Biochemist: The target is a DUF3944 domain-containing protein from Campylobacterales, and the binder is a 70-residue minibinder. What surface does the binder cover? Here are the two starting chains.
Target: MTKNQEIYRKQLLCKIHTHPRYKNIKQNEAWEDFLYYRFSVNSSKELSINELKILLDILEGKRKDELNLAIDFKGRAMLLSNAKSQKQEIYLKALLEELDMPLLSFYLLCKKTLKKTILKLEDLNKKDTTIMIMVCEKILKTRTLRK
Starting binder: SLSYEEKKERHARNFLASLEFAKAFNGGKLSSETLARALDKFIELMKRRGFEKDVDELYERMLKKILASQ

Backbone model:
Amino acid sequence: MTKNQEIYRKQLLCKIHTHPRYKNIKQNEAWEDFLYYRFSVNSSKELSINELKILLDILEGKRKDELNLAIDFKGRAMLLSNAKSQKQEIYLKALLEELDMPLLSFYLLCKKTLKKTILKLEDLNKKDTTIMIMVCEKILKTRTLRK
Amino acid sequence: SLSYEEKKERHARNFLASLEFAKAFNGGKLSSETLARALDKFIELMKRRGFEKDVDELYERMLKKILASQ
């Protein structure tokens, strides 16, 4: 997601969470169930921009509430790809540059550390990227101490 | 703070409340297909929340309520 999309998404969440019908459902401790029956999620934070627009329209009475809405898999995937893995990837790339570590050497390190074959930086998940950042930071620290 | 039975009954009320909310936007009726899928989702949710041993009783109870409101 772009920064503008991130801002817009936060505005949608704000409109939803200040809506009188949201407040009533939440007061009855029913918001999680309300989302589950419509979108198969437990939190508004799991919803895509398009799904949040639909949710707001439902709360405002501008859209039929038919339950069992189709899941926006592509829109939800954008939340994951934009959130933390992009920042981690940029930081990891900077570490590899500082270490002067070729990608082949890094992928061999991934196999040794994670017991996984990695062929692209983009294929590292958030947990594995965090592990490799820590390993690379340790290697950098060790080189500094030698000198 | 809430007992097992109190949590179970809250979830059941929340299911029925979701049906009533949706009916407000569909002229007071939901299709039988929509109700069937919602009931299946309710049972799936109750299993996930640790009420699996109660799902047969819950299913019959909710089915009776749905049919009575048709």

Structural biologist: It covers a patch built from target helices and the loops beside them. On the helices sit the aromatics F34, Y36 and Y37, with R21, I25, A30, D33 and R38 around them. The loops add E29, N42 and the stretch from G61 to N68, which is rich in charge and exposed backbone. The binder lays its helices 1 and 2 over this patch. Everything we say here about structure and binding is computed; none of it has been observed at the bench.

Biochemist: Start with L45R. The binder's L45, on helix 2, packs against the target's Y36. Tell me whether the swap leaves the binder binding the target better or worse than the working design, as predicted.

Structural biologist: Neither; predicted binding looks about equal, so the working design keeps L45. The model of this variant isn't dependable enough to read R45's contacts, so they can't explain the tie. It does hint that leucine isn't strictly required here.

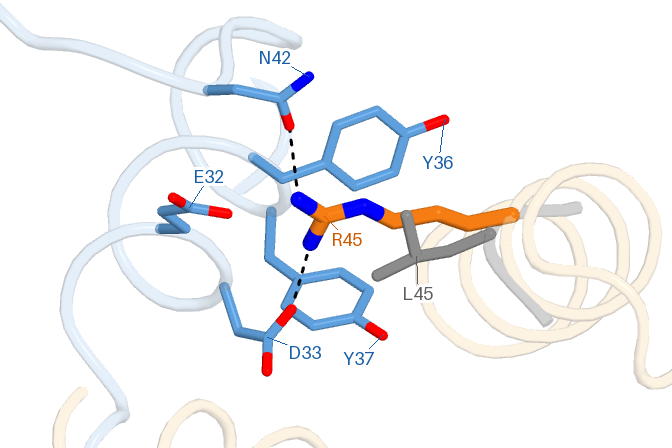
L45R on binder helix 2, with the target's E32, D33, Y36, Y37 and N42; the old side chain is gray, the new one orange and the target's residues blue. These views use one predicted model apiece and draw its polar contacts as dashes; the text goes by what most predictions agree on, which may be fewer bonds.

Biochemist: Now K41G, also on helix 2. K41's side chain hydrogen-bonds to the backbone of the target's Y36 and Y37, packs on both, and reaches S40 and N68. True or false: with K41G, the binder is no longer predicted to bind as well as the working design.

Structural biologist: False; it is predicted to bind better now, and K41G joins the working design. G41 keeps only a hydrogen bond from its own backbone to Y36. Elsewhere, the binder's S32 picks up the target's K120 and D123, and A36 packs on T117, while R37 lets go of N68. My inference is that losing a long side chain lets helix 2 settle differently, but the contacts don't prove it.

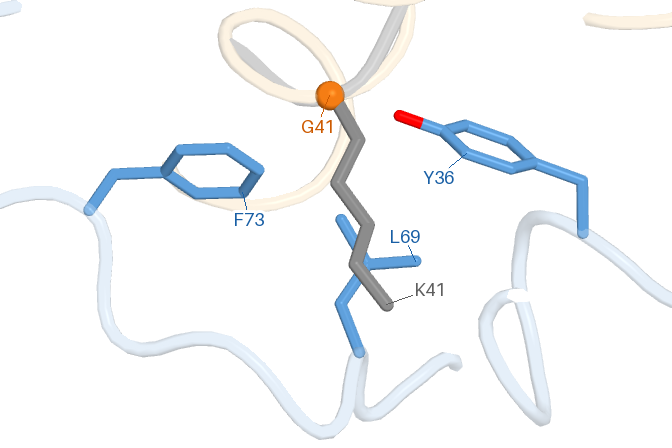
K41G, with the old binder laid onto the new pose, near the target's Y36, L69 and F73.

Biochemist: A38Y is one turn away. The binder's A38 makes only slight contact with the target's Y37. True or false: A38Y strengthens predicted binding to the target.

Structural biologist: False; predicted binding gets weaker, and A38 stays. Y38 does pack on the target's L67, but helix 1 pays for it: S18 loses its backbone hydrogen bond to the target's R38, and A22 loses D65 and L67. Probably the ring is too bulky for a spot where the two chains already sit close.

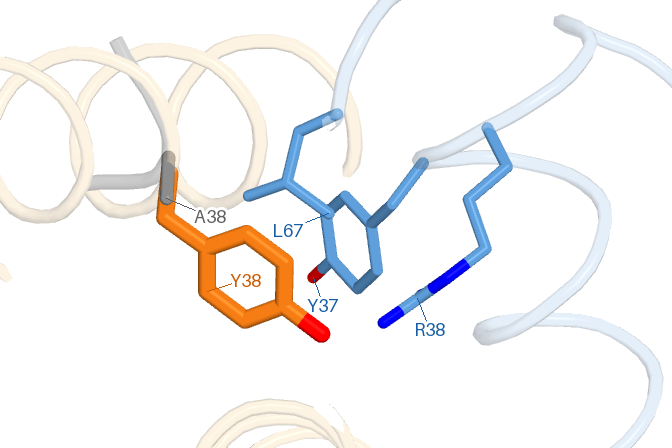
A38Y on binder helix 2, shown with the target's Y37, R38 and L67.

Biochemist: Over to helix 1 and F15I. F15 packs its ring on the target's Y37. Quick q: does F15I make the binder bind the target better, by prediction?

Structural biologist: No, it is predicted to bind far worse, so F15 stays. The variant's modelled placement is too uncertain to list new contacts. Isoleucine is also greasy, so hydrophobicity alone doesn't seem to be enough; the likely loss is the flat aromatic face against Y37.

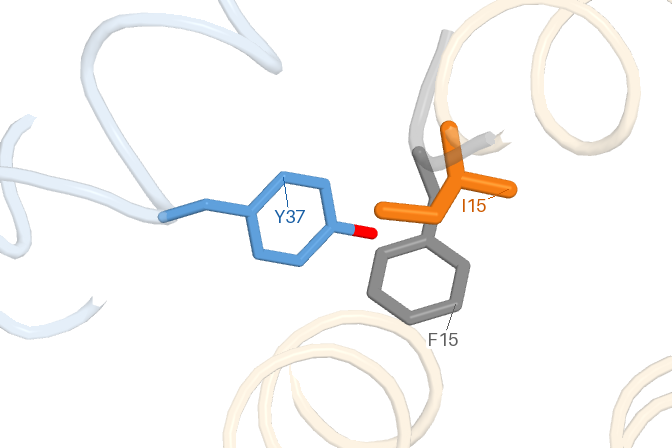
F15I on binder helix 1, facing the target's Y37.

Biochemist: F21H, further along the same helix. The binder's F21 packs on the target's R21, I25 and F34. Tell me whether the swap leaves predicted binding better or worse than the working design.

Structural biologist: Worse, and by a large margin in the prediction; F21 is kept. Again the model gives no trustworthy position for the new side chain. Histidine has a ring too, but a smaller and more polar one, which is probably a poor match for I25 and F34.

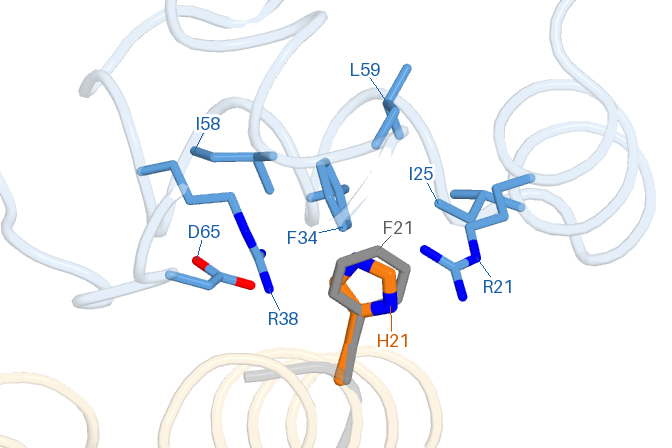
F21H laid onto the earlier design's pose, with the target's R21, I25, F34, R38, I58, L59 and D65.

Biochemist: F25Q sits at the end of helix 1. F25 packs on the target's R21 and G61. True or false: with F25Q, the binder is no longer expected to bind as well as the working design.

Structural biologist: False; the prediction has it binding better, and F25Q is carried forward. Q25's side chain hydrogen-bonds to the backbone of the target's I58 and packs on D65. Nearby, H11 gains a hydrogen bond to D33, and R37's side chain gains one to the backbone of E66. A polar side chain plausibly suits this loop edge, where backbone and charge are on offer, better than a greasy ring does.

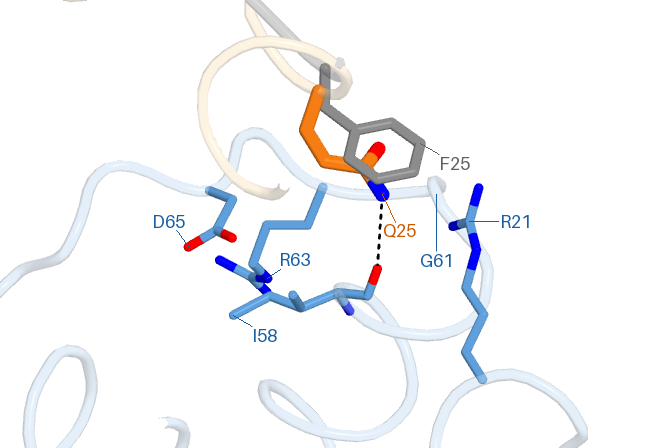
F25Q on binder helix 1, beside the target's R21, I58, G61, R63 and D65.

Biochemist: S18I, in the middle of helix 1. S18 packs on the target's Y37 and hydrogen-bonds to R38 through both its backbone and its side chain. True or false: S18I strengthens predicted binding.

Structural biologist: False; predicted binding gets weaker, and S18 remains. I18 packs on D33 and Y37 and keeps the backbone hydrogen bond to R38, but it has no hydroxyl to make the other one. H11 also loses D33, and N14 loses its hydrogen bonds to D33 and the backbone of E29. The added bulk may be disturbing those polar neighbors.

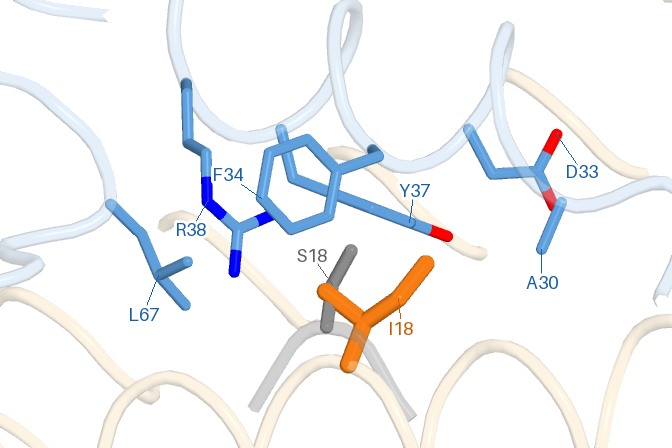
S18I on binder helix 1, with the target's A30, D33, F34, Y37, R38 and L67.

Biochemist: Here is a pair, S18Y/L19I. S18 has the contacts you just gave, and the binder's L19 only grazes the target's L67. Quick q: does S18Y/L19I make the binder bind the target better in the predictions?

Structural biologist: No, it is predicted to bind much worse, and neither swap is kept. Y18 only brushes R38, and I19 holds no lasting contact. H11 and N14 both lose D33. Tyrosine's size is a plausible culprit, since it has a hydroxyl but not serine's compactness, yet the two swaps came together and can't be separated.

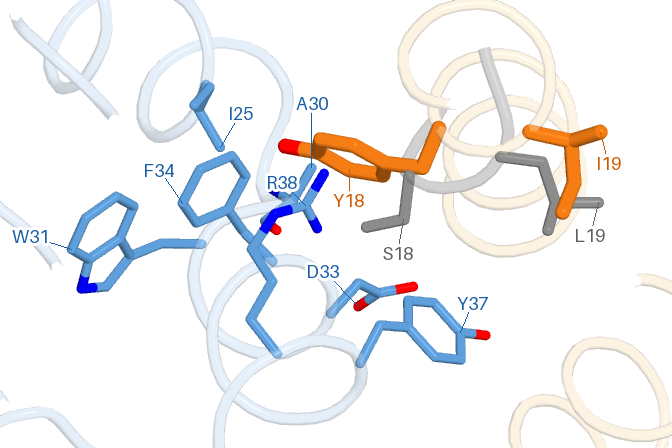
S18Y/L19I on binder helix 1, with the target's I25, A30, W31, D33, F34, Y37 and R38.

Biochemist: What about going smaller, with S18A? The serine it replaces still touches Y37 and makes both hydrogen bonds to R38. Tell me whether the swap leaves the binder better or worse than the working design, as modelled.

Structural biologist: Worse, according to the prediction, so S18 holds its place. A18 still packs on Y37 and still makes the backbone hydrogen bond to R38. What it lacks is the side-chain hydrogen bond, which suggests the hydroxyl matters in its own right. H11's bond to D33 and R37's to the backbone of E66 disappear as well.

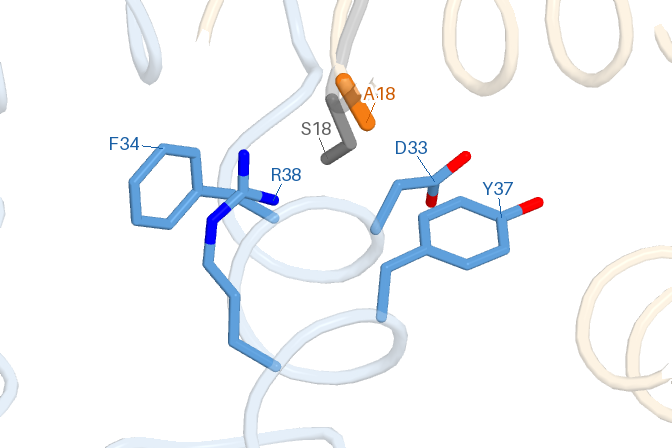
S18A on binder helix 1, near the target's D33, F34, Y37 and R38.

Biochemist: Another pair, F42T/Q70I. F42, on helix 2, packs on the target's Y37; Q70, at the chain's end, just grazes L119. True or false: with F42T/Q70I, the binder is no longer predicted to bind the target as well as the working design.

Structural biologist: True, it is predicted to bind less well, and both original residues stay. T42 has no lasting contact, and I70 merely skims L119 and K120. D40 turns to the target's K116 and T117, while T34 loses L67, R37 loses the backbone of E66, and G41 loses Y36. Losing F42's ring is a reasonable suspect, but nothing here isolates it from Q70I.

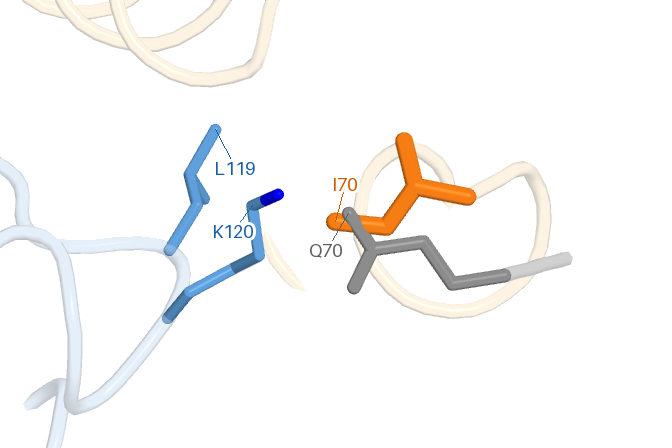
The Q70I part of F42T/Q70I, with the target's L119 and K120.

Biochemist: N14D changes very little in size. N14's side chain hydrogen-bonds to D33 and to the backbone of E29, and it packs on A30 and D33. True or false: N14D strengthens predicted binding to the target.

Structural biologist: False; the prediction is weaker binding, and N14 is retained. D14 holds none of those contacts. H11 also loses D33, Q25 loses the backbone of I58, and R37 loses that of E66. The likely reason is charge: aspartate puts a negative group beside the target's own acids, E29 and D33.

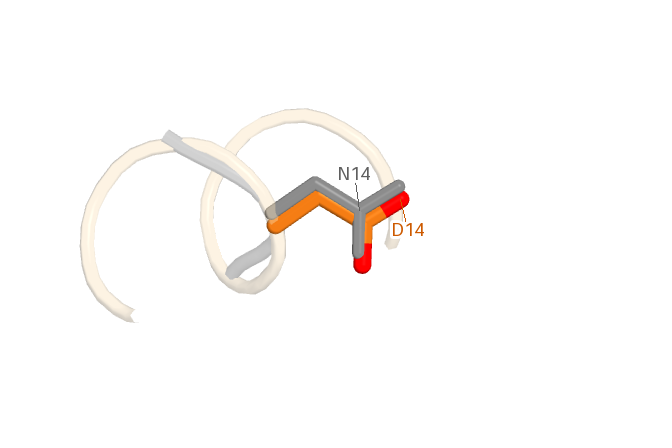
N14D, with the old binder laid onto the new pose and no target residue close enough to be drawn.

Biochemist: Back to position 18 with a long, charged side chain: S18R. The serine's contacts are Y37 and the two hydrogen bonds to R38. Quick q: does S18R make the binder bind the target better, by prediction?

Structural biologist: No, far worse in the prediction, so S18 stays. R18 scarcely meets Y37, and the whole binder shifts. N14 loses A30 and the backbone of E29, and H11 loses D33; the binder's L35 and L67 land on L119 instead. Arginine is large, and it brings positive charge next to the target's R38, so both size and repulsion may count against it.

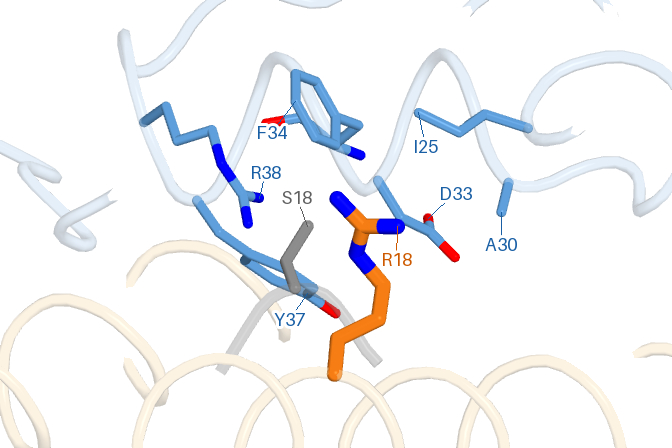
S18R on binder helix 1, with the target's I25, A30, D33, F34, Y37 and R38.

Biochemist: Helix 3 has a pair, Y59K/E60M. Y59 packs on the target's L108, K111 and T117 and hydrogen-bonds to T117, while E60 packs on L108. Tell me whether the swaps leave predicted binding better or worse than the working design.

Structural biologist: Better, in the prediction, and both swaps enter the working design. The contacts don't explain it: K59 and M60 have no lasting ones, and S32 and A36 give up the target's K120, D123 and T117. So those contacts aren't needed for a good prediction, and more contact isn't automatically better. Which swap helps, or whether both do, stays open.

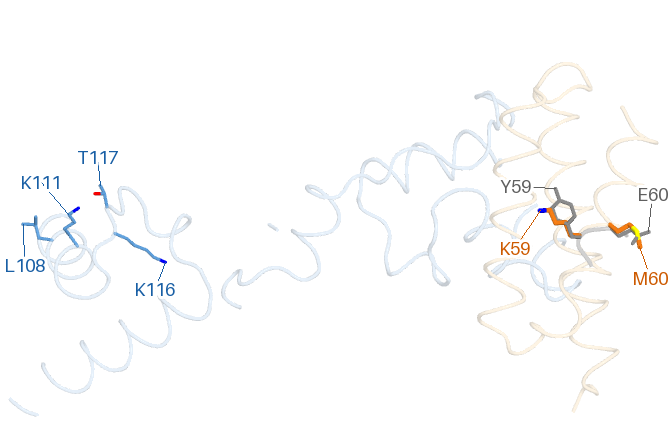
Y59K/E60M on binder helix 3, with the target's L108, K111, K116 and T117.

Biochemist: With the working design changed, try S18R on it again. S18 still makes its backbone and side-chain hydrogen bonds to R38. True or false: with S18R, the binder is no longer expected to bind as well as the working design.

Structural biologist: True, it is predicted to bind far less well, and serine stays. This time the model can't place the arginine dependably, so there are no contacts to interpret. The result still agrees with the earlier one: a large, positive side chain seems unsuited to this spot, whatever helix 3 carries.

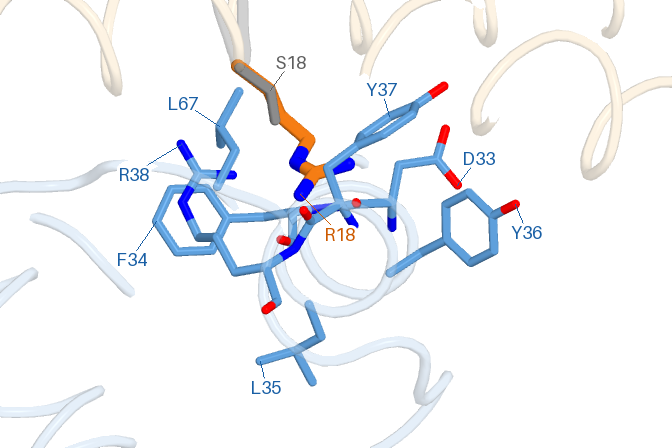
S18R laid onto the earlier design's pose, with the target's D33, F34, L35, Y36, Y37, R38 and L67.

Biochemist: R49F, toward the end of helix 2. R49 hydrogen-bonds to the target's N42, and in the starting design it forms salt bridges with E32 and D33. True or false: R49F strengthens predicted binding.

Structural biologist: False; predicted binding gets weaker, and R49 is kept. F49 finds no lasting contact and the binder shifts. R37 gains hydrogen bonds to the backbone of E66 and L67 and packs on L69, but that doesn't rescue the prediction. A greasy ring probably can't stand in for arginine near polar and acidic residues.

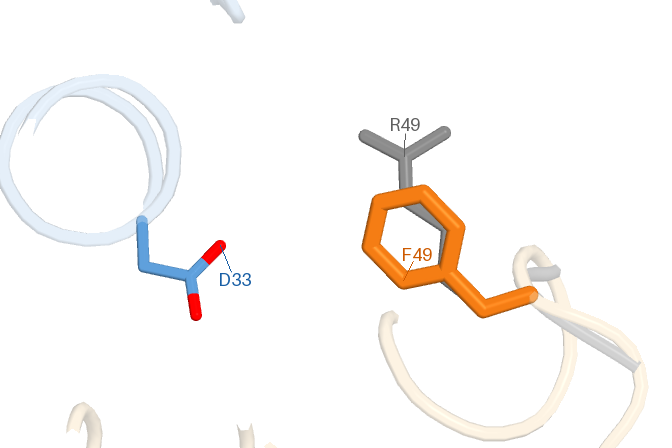
R49F, with the old binder laid onto the new pose, near the target's D33.

Biochemist: A22G trims a single methyl group from helix 1. A22 packs on the target's D65 and L67. Quick q: does A22G make the binder bind the target better in the predictions?

Structural biologist: No, it is predicted to bind worse, so A22 stays. G22 has only faint contact with R38 and D65, although the binder's L30 now packs on the target's L67. The missing methyl probably costs packing, and glycine also tends to loosen a helix.

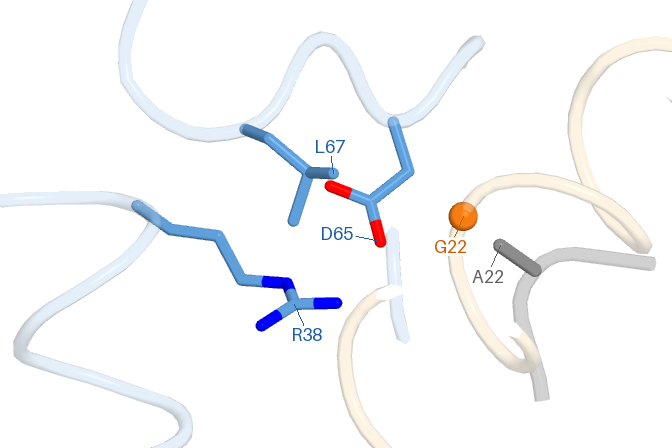
A22G on binder helix 1, with the target's R38, D65 and L67.

Biochemist: And H11R/V55T? H11 hydrogen-bonds to the target's D33, while V55, on helix 3, has no lasting contact. Tell me whether the pair leaves the binder better or worse than the working design, as predicted.

Structural biologist: Neither; predicted binding looks about equal, and the working design is unchanged. R11 packs on D33 and forms a salt bridge with it, while T55 touches nothing lasting. The extra charge pairing brings no visible net gain, though with two swaps at once, one could be masking the other.

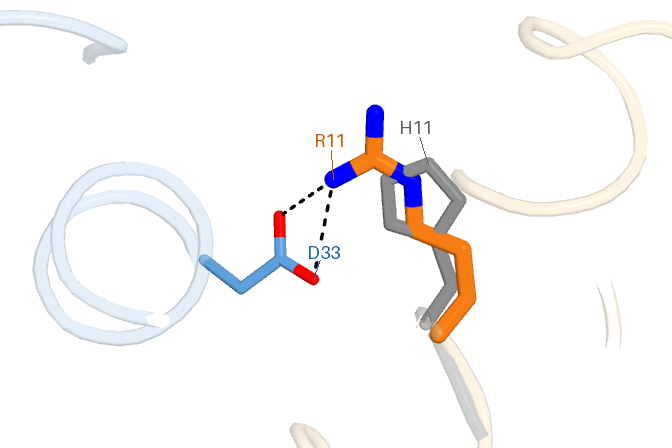
H11R, from the H11R/V55T pair, beside the target's D33.

Biochemist: So which design comes out on top?

Structural biologist: The one carrying K41G, F25Q and Y59K/E60M, which is predicted to bind far better than the starting design.
Best design: SLSYEEKKERHARNFLASLEFAKAQNGGKLSSETLARALDGFIELMKRRGFEKDVDELKMRMLKKILASQ

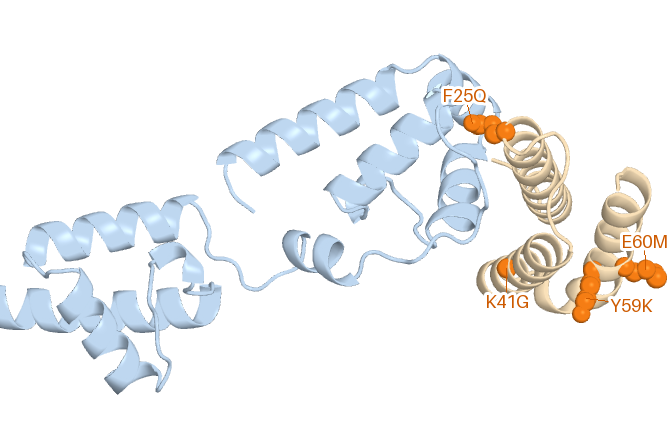
The whole complex, with the target pale blue, the binder pale orange, and the side chains that differ from the start as orange spheres.

Biochemist: Then what does this target want from a binder?

Structural biologist: The predictions favor aromatic rings at 15 and 21 on helix 1, against Y37 and around R21 and F34; isoleucine at 15 and histidine at 21 both look very costly. Position 18 calls for a small side chain with a hydroxyl. Alanine lacks the hydroxyl, isoleucine lacks it and adds bulk, and arginine fares badly on two backgrounds. Tyrosine does too, though only alongside L19I.

Biochemist: And the polar and tight spots?

Structural biologist: Keep a neutral amide at 14, by E29 and D33, rather than an acid. Use glutamine rather than phenylalanine at 25, by the loop, and arginine rather than phenylalanine at 49. Keep alanine at 22, since glycine is too little, and at 38, where tyrosine is too much. Glycine is favored over lysine at 41. Phenylalanine at 42 is probably worth keeping, but its only test was shared. Lysine and methionine at 59 and 60 are favored only as a pair, for reasons the contacts don't show. Position 45 seems tolerant, and 11 may be. R10, which pairs with the target's E29, was never varied, so its importance is only a guess from charge. Above all, avoid bulk where the helices sit close, and negative charge beside the target's acids.